Minibinder mutations against NADH-quinone oxidoreductase subunit C

The target is NADH-quinone oxidoreductase subunit C from Actinomycetota, or possibly one domain of it. All structures and binding effects here are computed estimates, untested by experiment.

Target sequence: MSDVSAQIELASPGAVVAEFQHVGELTVEVEKERIVEACRALRDGPSQYVLLSDVTCADFPEEPGRFRLAYQLTSLATGARVRLRAWAGALDPQIESVTSVWPGANWMEREVYDQFGVHFNGHPDLCRILNPLDWEGHPLRRDYPIGGEEVQFSDAV

Starting binder, 66 residues: MSLFDRIYQEYLEDSAKSEERVVHNEIKNRKKEGLSEEELQELREQERKEFGEFNEKLVKELYEAR

Modelled complex:
Amino acid sequence: MSDVSAQIELASPGAVVAEFQHVGELTVEVEKERIVEACRALRDGPSQYVLLSDVTCADFPEEPGRFRLAYQLTSLATGARVRLRAWAGALDPQIESVTSVWPGANWMEREVYDQFGVHFNGHPDLCRILNPLDWEGHPLRRDYPIGGEEVQFSDAV
Amino acid sequence: MSLFDRIYQEYLEDSAKSEERVVHNEIKNRKKEGLSEEELQELREQERKEFGEFNEKLVKELYEAR
Repeated sequence: MSDVSAQIELASPGAVVAEFQHVGELTVEVEKERIVEACRALRDGPSQYVLLSDVTCADFPEEPGRFRLAYQLTSLATGARVRLRAWAGALDPQIESVTSVWPGANWMEREVYDQFGVHFNGHPDLCRILNPLDWEGHPLRRDYPIGGEEVQFSDAV
Repeated sequence: MSLFDRIYQEYLEDSAKSEERVVHNEIKNRKKEGLSEEELQELREQERKEFGEFNEKLVKELYEAR
């Protein structure tokens, strides 16, 4: 178990679902109900993962959790990078907003909401985006497509 | 340049790429829904200012705590 997973587990026992290592980059999957606790543990912990550079989402229709969130973090103390992942759920995709941890998550969570319909509970601005136009009519874009193009591929390289 | 400065500069470059993607997608979607590019840029600039102020304060606190 990595130091990242250990820090998360110390703060939120049972939060870590899995971890993966690819090309020197650590990915830690956490239970969606624990995402804010995990984020706070890493931001406030000894490694100081205070820098959030991206929030993305990918749609896997065959997976029970369907919408996979990814959060790209960097330690200001060491330069180490880690990716957190969480599944938002298929039927009623939702997860707590991490804007309480990093205000910079605001706009990126709005992008995910617009593209995939994942609700970010506690997000300060989702209502403003919805209200100007058609706030009830998420087009259910997860049901449209033409598969594959919803996927954020930049984090794979 | 210090290690902190280099790490932070690389983060700013990565974050700027994410922001550019988000702004591009929001403008495309919101044109269909009636918001002007100008209205979206104003909202983005406000968020950039708040985000920059938060990051600047955070980096300063960490630097002083060393």

The binder has two helices joined by a loop. On helix 1, F4, I7, Y8 and Y11 cover a patch around target L51 and L76. Binder D14, S18, R21 and N25 meet charged target residues R81, D54 and E111, while V22 touches target W107 and M108, and E26 and R30 lie near target D114. On helix 2, E47 meets target W107 and R110, F54 rests on target P103, and L62 on target L76. All mutations are in the binder, each mutant being made from and compared with the best design so far.

1. Problem: What does L58F on helix 2 do to the starting design? Solution: It is predicted to be very harmful. Binder L58 has no steady target contact, yet the mutant cannot be placed reliably on the target. The contacts do not explain this, though the larger ring may disturb the binder's own packing.

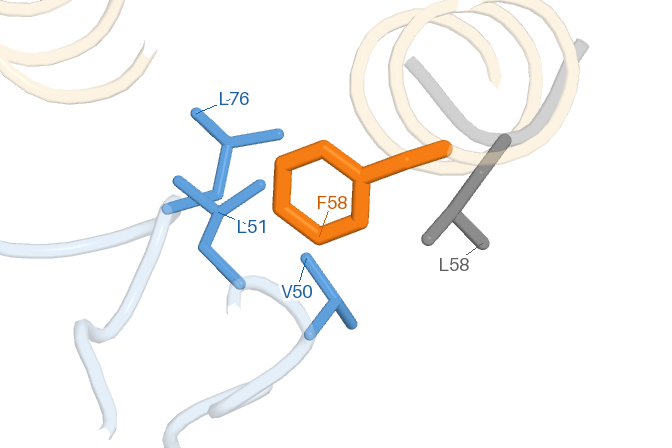
L58F near target V50, L51 and L76, with the old side chain gray, the new one orange and target residues blue. Throughout, dashed lines are the polar contacts of just the one model drawn; the text goes by what most predictions agree on, which may be fewer bonds.

2. Problem: How does F54Y on helix 2 fare? Solution: It ranks higher and becomes the best design so far. Phenylalanine touches only target P103, whereas tyrosine also reaches G104 and W107. This broader contact probably outweighs the loss of a hydrogen bond from binder Y11 to the backbone of target L52.

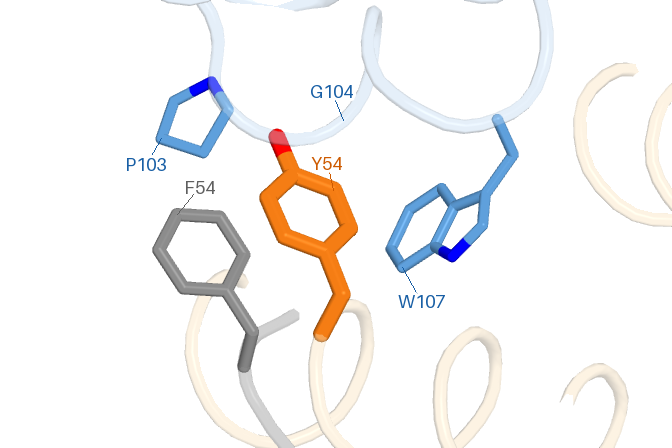
F54Y with target P103, G104 and W107.

3. Problem: What follows from R21K on helix 1? Solution: The mutant is a far poorer predicted binder, with no dependable placement. Binder R21 forms salt bridges with both target D54 and E111. Lysine keeps the charge, so bridging the two acids likely requires the reach and broad, hydrogen-bonding tip of arginine.

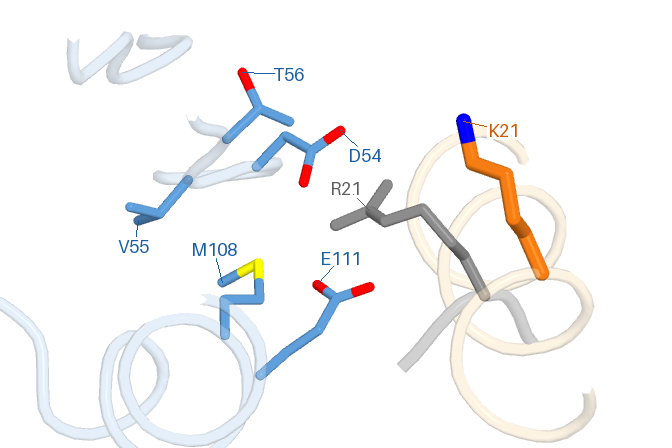
R21K with target D54, V55 and E111.

4. Problem: How does R21Q/Q46S/Y54W, spanning both helices, compare? Solution: It comes out far behind in the prediction, its position uncertain. Glutamine cannot form the salt bridges of binder R21, and tryptophan adds bulk where Y54 meets target P103, G104 and W107. Binder Q46 has no steady contact to lose. Removing arginine is a plausible cause, but the effects are not separated.

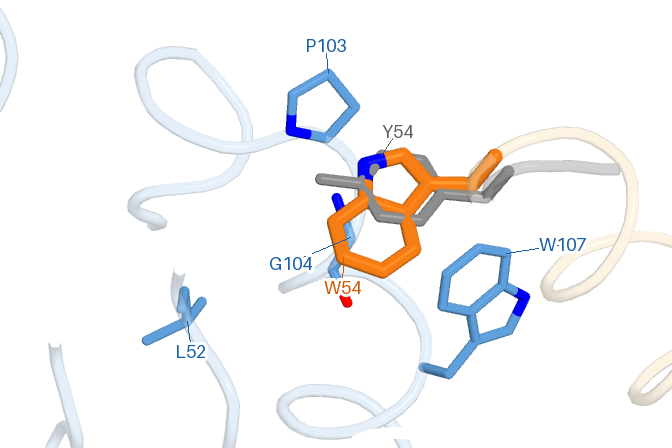
Y54W with target P103, G104 and W107.

5. Problem: What is the effect of S18D on helix 1? Solution: A much weaker binder is expected, and no clear binding arrangement emerges. Binder S18 hydrogen-bonds to target D54 and the backbone of S53. Aspartate normally cannot donate such bonds, and its charge probably repels target D54.

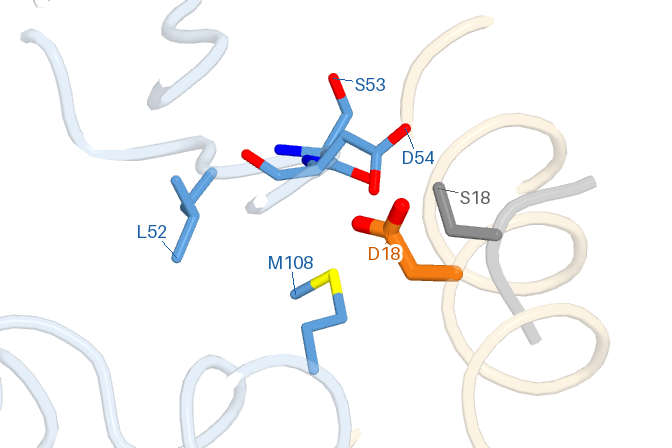
S18D with target S53 and D54.

6. Problem: Where does F4V/N29E/R30E on helix 1 rank? Solution: It ranks far lower and cannot be positioned with confidence. Binder F4 rests on target L76, N29 grazes target D114 and Q115, and R30 has no steady contact in the best design so far. Valine may cover the leucine less well, and the new acids may repel target D114.

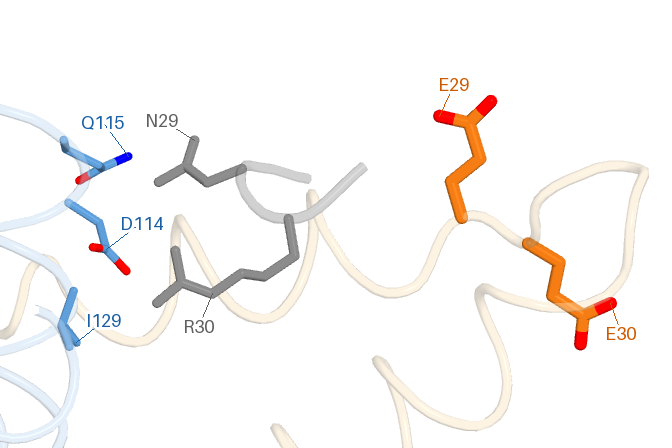
N29E/R30E with target D114, Q115 and I129.

7. Problem: What happens with I7Y/Y11I/E47Q, across both helices? Solution: The combination is predicted to be very harmful, leaving the bound arrangement unresolved. Binder I7 fits against target L76 and G79, and Y11 against target L51, L52 and S53, so swapping their shapes may spoil both fits. Glutamine also removes the charge pairing binder E47 with target R110. No single mutation can be blamed.

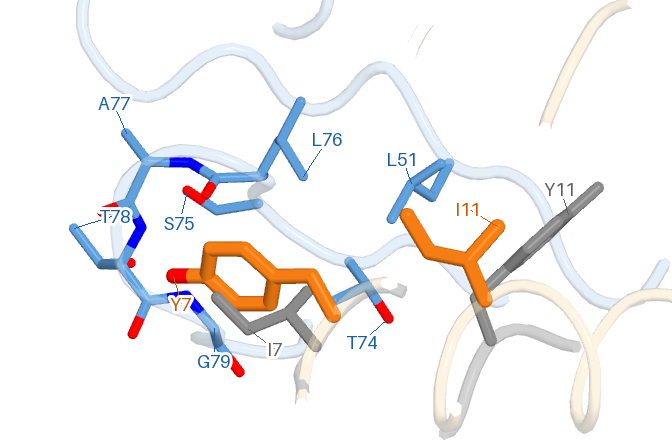
I7Y/Y11I with target L51, L76 and G79.

8. Problem: How does R21H/V22L/N29E on helix 1 perform? Solution: It falls far behind in the prediction, without a trustworthy placement. Histidine is probably too short and too weakly charged to bridge target D54 and E111. Leucine could also crowd the site of binder V22 against target W107, M108 and E111, while glutamate adds an acid near target D114.

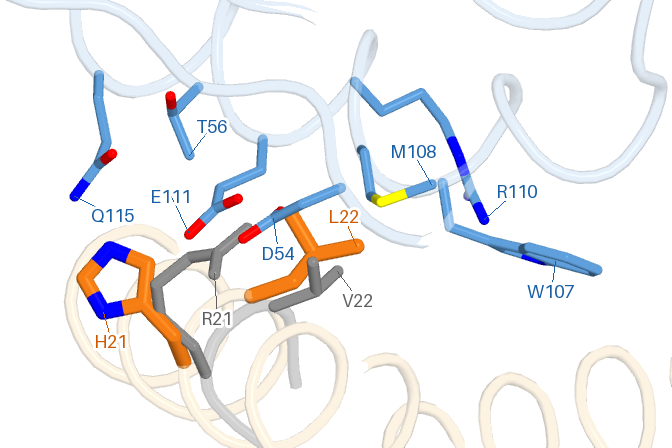
R21H/V22L with target D54, W107, M108 and E111.

9. Problem: What does E47D/E50Y/L62K do on helix 2? Solution: It gives a poorer predicted binder, and the pose shifts. Binder D47 keeps the salt bridge to target R110 and touches W107, but binder positions 50 and 54 lose that tryptophan, with Y50 only brushing target N106. Binder K62 retains target L76 but loses V50. Reduced nonpolar contact may explain the decline.

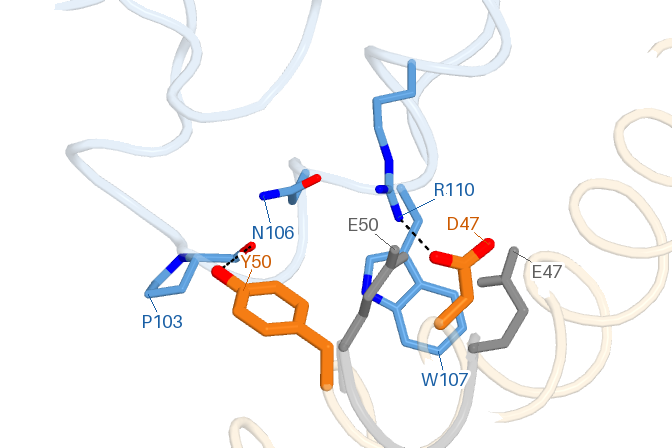
E47D/E50Y with target N106, W107 and R110.

10. Problem: How does L40Y on helix 2 compare? Solution: It ranks much lower, and where it would sit is unclear. Binder L40 makes no lasting target contact, so the interface offers no explanation. An effect on the binder's fold is possible.

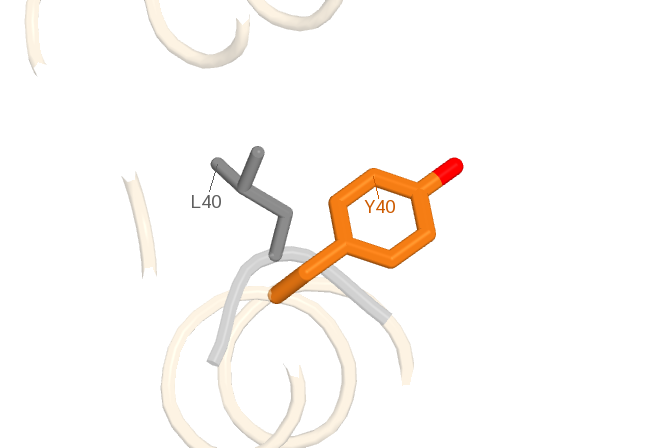
L40Y, with no target residue close enough to draw.

11. Problem: What follows from E47I on helix 2? Solution: The mutant is expected to be a much stronger binder and becomes the best design so far, retaining F54Y. Isoleucine trades the salt bridge with target R110 for contact with W107. Binder E26 and Q46 also gain that tryptophan as Y54 loses it, and R21 adds a hydrogen bond to the backbone of target V55. A nonpolar neighbor for the large ring seems more valuable here than the charge pair.

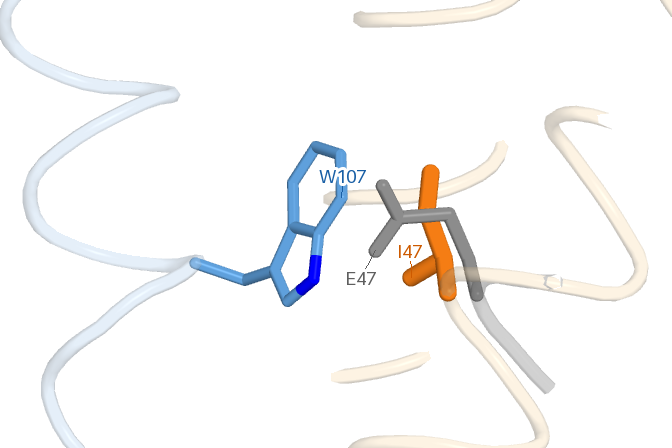
E47I with target W107.

12. Problem: Where does S18H on helix 1 rank? Solution: It ranks far lower. Serine's hydrogen bonds to target S53 and D54 give way to a bond with E111 and contact with M108. The binder shifts, its Y8 losing target L51 and its Y11 losing target L52 and S53. Histidine is probably too large for serine's site.

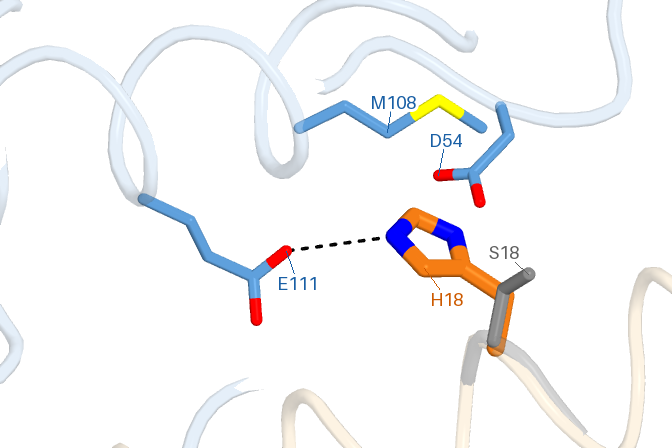
S18H with target D54, M108 and E111.

13. Problem: What is the effect of E26S on helix 1? Solution: It is predicted to be harmless, ranking about level, and is not carried forward. Serine removes a negative charge beside target D114 but gives up contact with W107. As the pose shifts, binder N29 gains a hydrogen bond to target D114 and I7 loses target L76. The gains and losses may cancel.

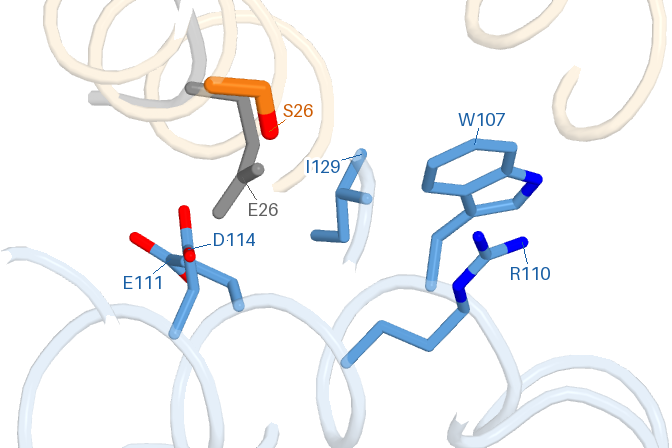
E26S with target W107 and D114.

14. Problem: How does D14N on helix 1 fare? Solution: It is a much poorer predicted binder, with no well-defined placement. Binder D14 forms a salt bridge with target R81. Asparagine is similar in size but neutral, which suggests that the charge itself matters.

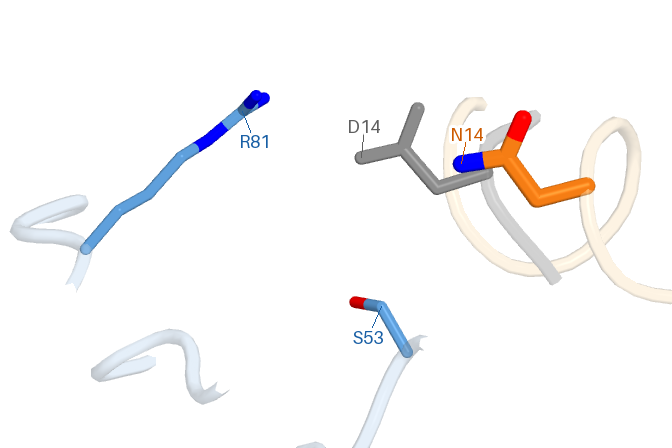
D14N with target S53 and R81.

15. Problem: What happens with V22I/V23I/N25D on helix 1? Solution: It comes out behind in the prediction. Binder I22 keeps valine's partners, and position 23 still has no steady contact. Binder D25 hydrogen-bonds to target Q115 instead of E111 and brings a like charge near that glutamate. Elsewhere, binder Y11 loses target L52 and R21 loses target V55. Repulsion is a plausible cause, though it is not isolated.

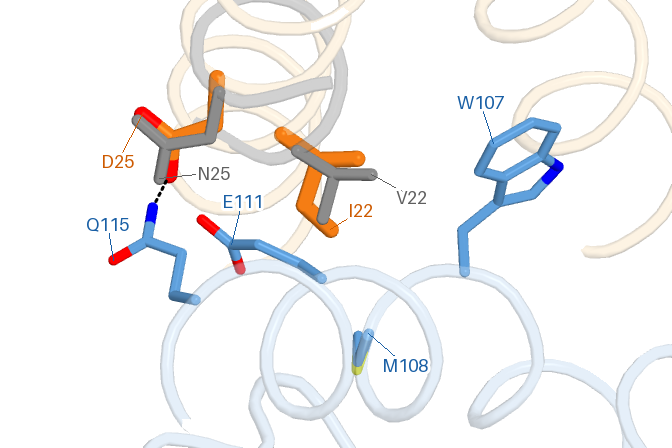
V22I/N25D with target W107, M108, E111 and Q115.

16. Problem: How does Y11F/E26D/G34D, in helix 1 and the loop, perform? Solution: It is expected to be a far weaker binder, and its placement is unreliable. Binder position 11 loses its hydroxyl beside target L51, L52 and S53, while position 26 stays acidic near target D114. Binder G34 has no steady target contact, but replacing a flexible glycine may strain the loop. Any of these could contribute.

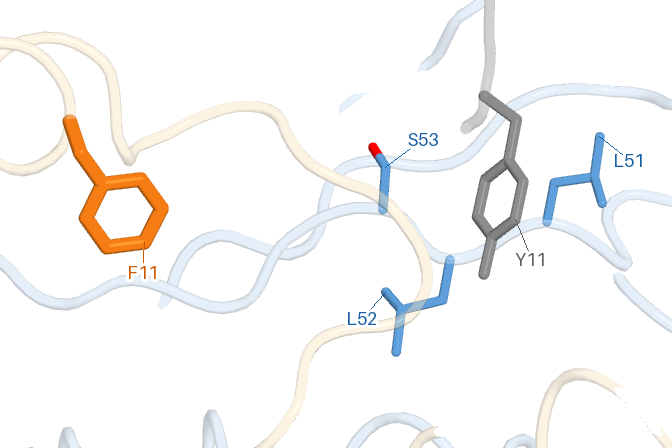
Y11F with target L51, L52 and S53.

17. Problem: What does Y8I/E26F/L35F do in helix 1 and the loop? Solution: It is predicted to be helpful and becomes the best design so far. Binder F26 removes the like charge near target D114 and lies against W107, R110, E111 and D114. The pose shifts, and binder N29 gains a hydrogen bond to target D114. Binder I8 loses target L51 and only skims L76, while binder F35 makes no steady contact. The contacts point toward E26F, but no mutant tests it alone.

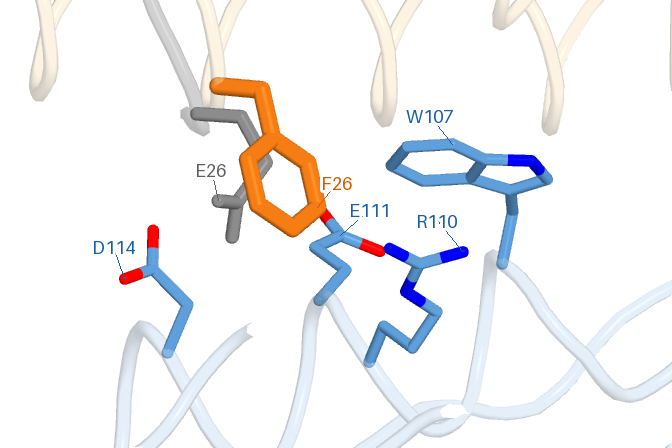
E26F with target W107, R110, E111 and D114.

The best design overall is Y8I/E26F/L35F/E47I/F54Y, which ranks far higher than the start and has a confidently predicted interface.

Final sequence: MSLFDRIIQEYLEDSAKSEERVVHNFIKNRKKEGFSEEELQELREQIRKEFGEYNEKLVKELYEAR

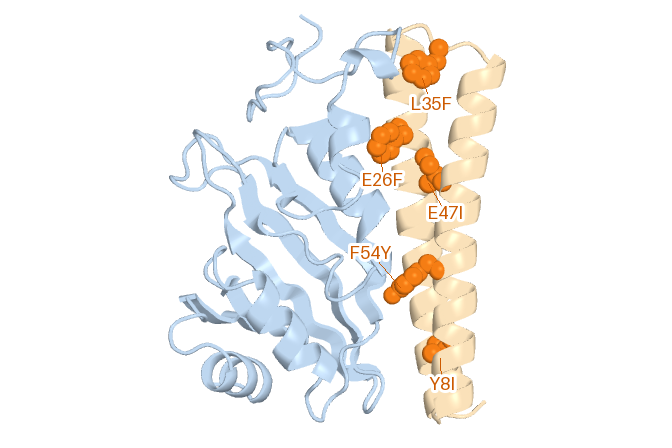
The final complex, with the target pale blue, the binder pale orange and side chains that differ from the start as orange spheres.

The predictions favor a precise polar center on binder helix 1: aspartate at 14 for target R81, a small serine at 18 for target S53 and D54, arginine at 21 between target D54 and E111, and probably neutral asparagine at 25 for target E111.

On either side, they favor nonpolar and aromatic contact. Binder F4, I7, Y11 and L62 cover the patch around target L51 and L76. Target W107 is surrounded by binder V22, F26, L43, Q46, I47, E50 and F51, with the clearest evidence for isoleucine at 47. Nearby, tyrosine at binder position 54 suits target P103 and G104.

The predictions argue against even conservative replacement of binder D14 or R21, against bulk or negative charge at 18, and against aromatic replacements for L40 and L58. New acids facing target E111 and D114 also look best avoided, although that evidence comes only from combined mutations.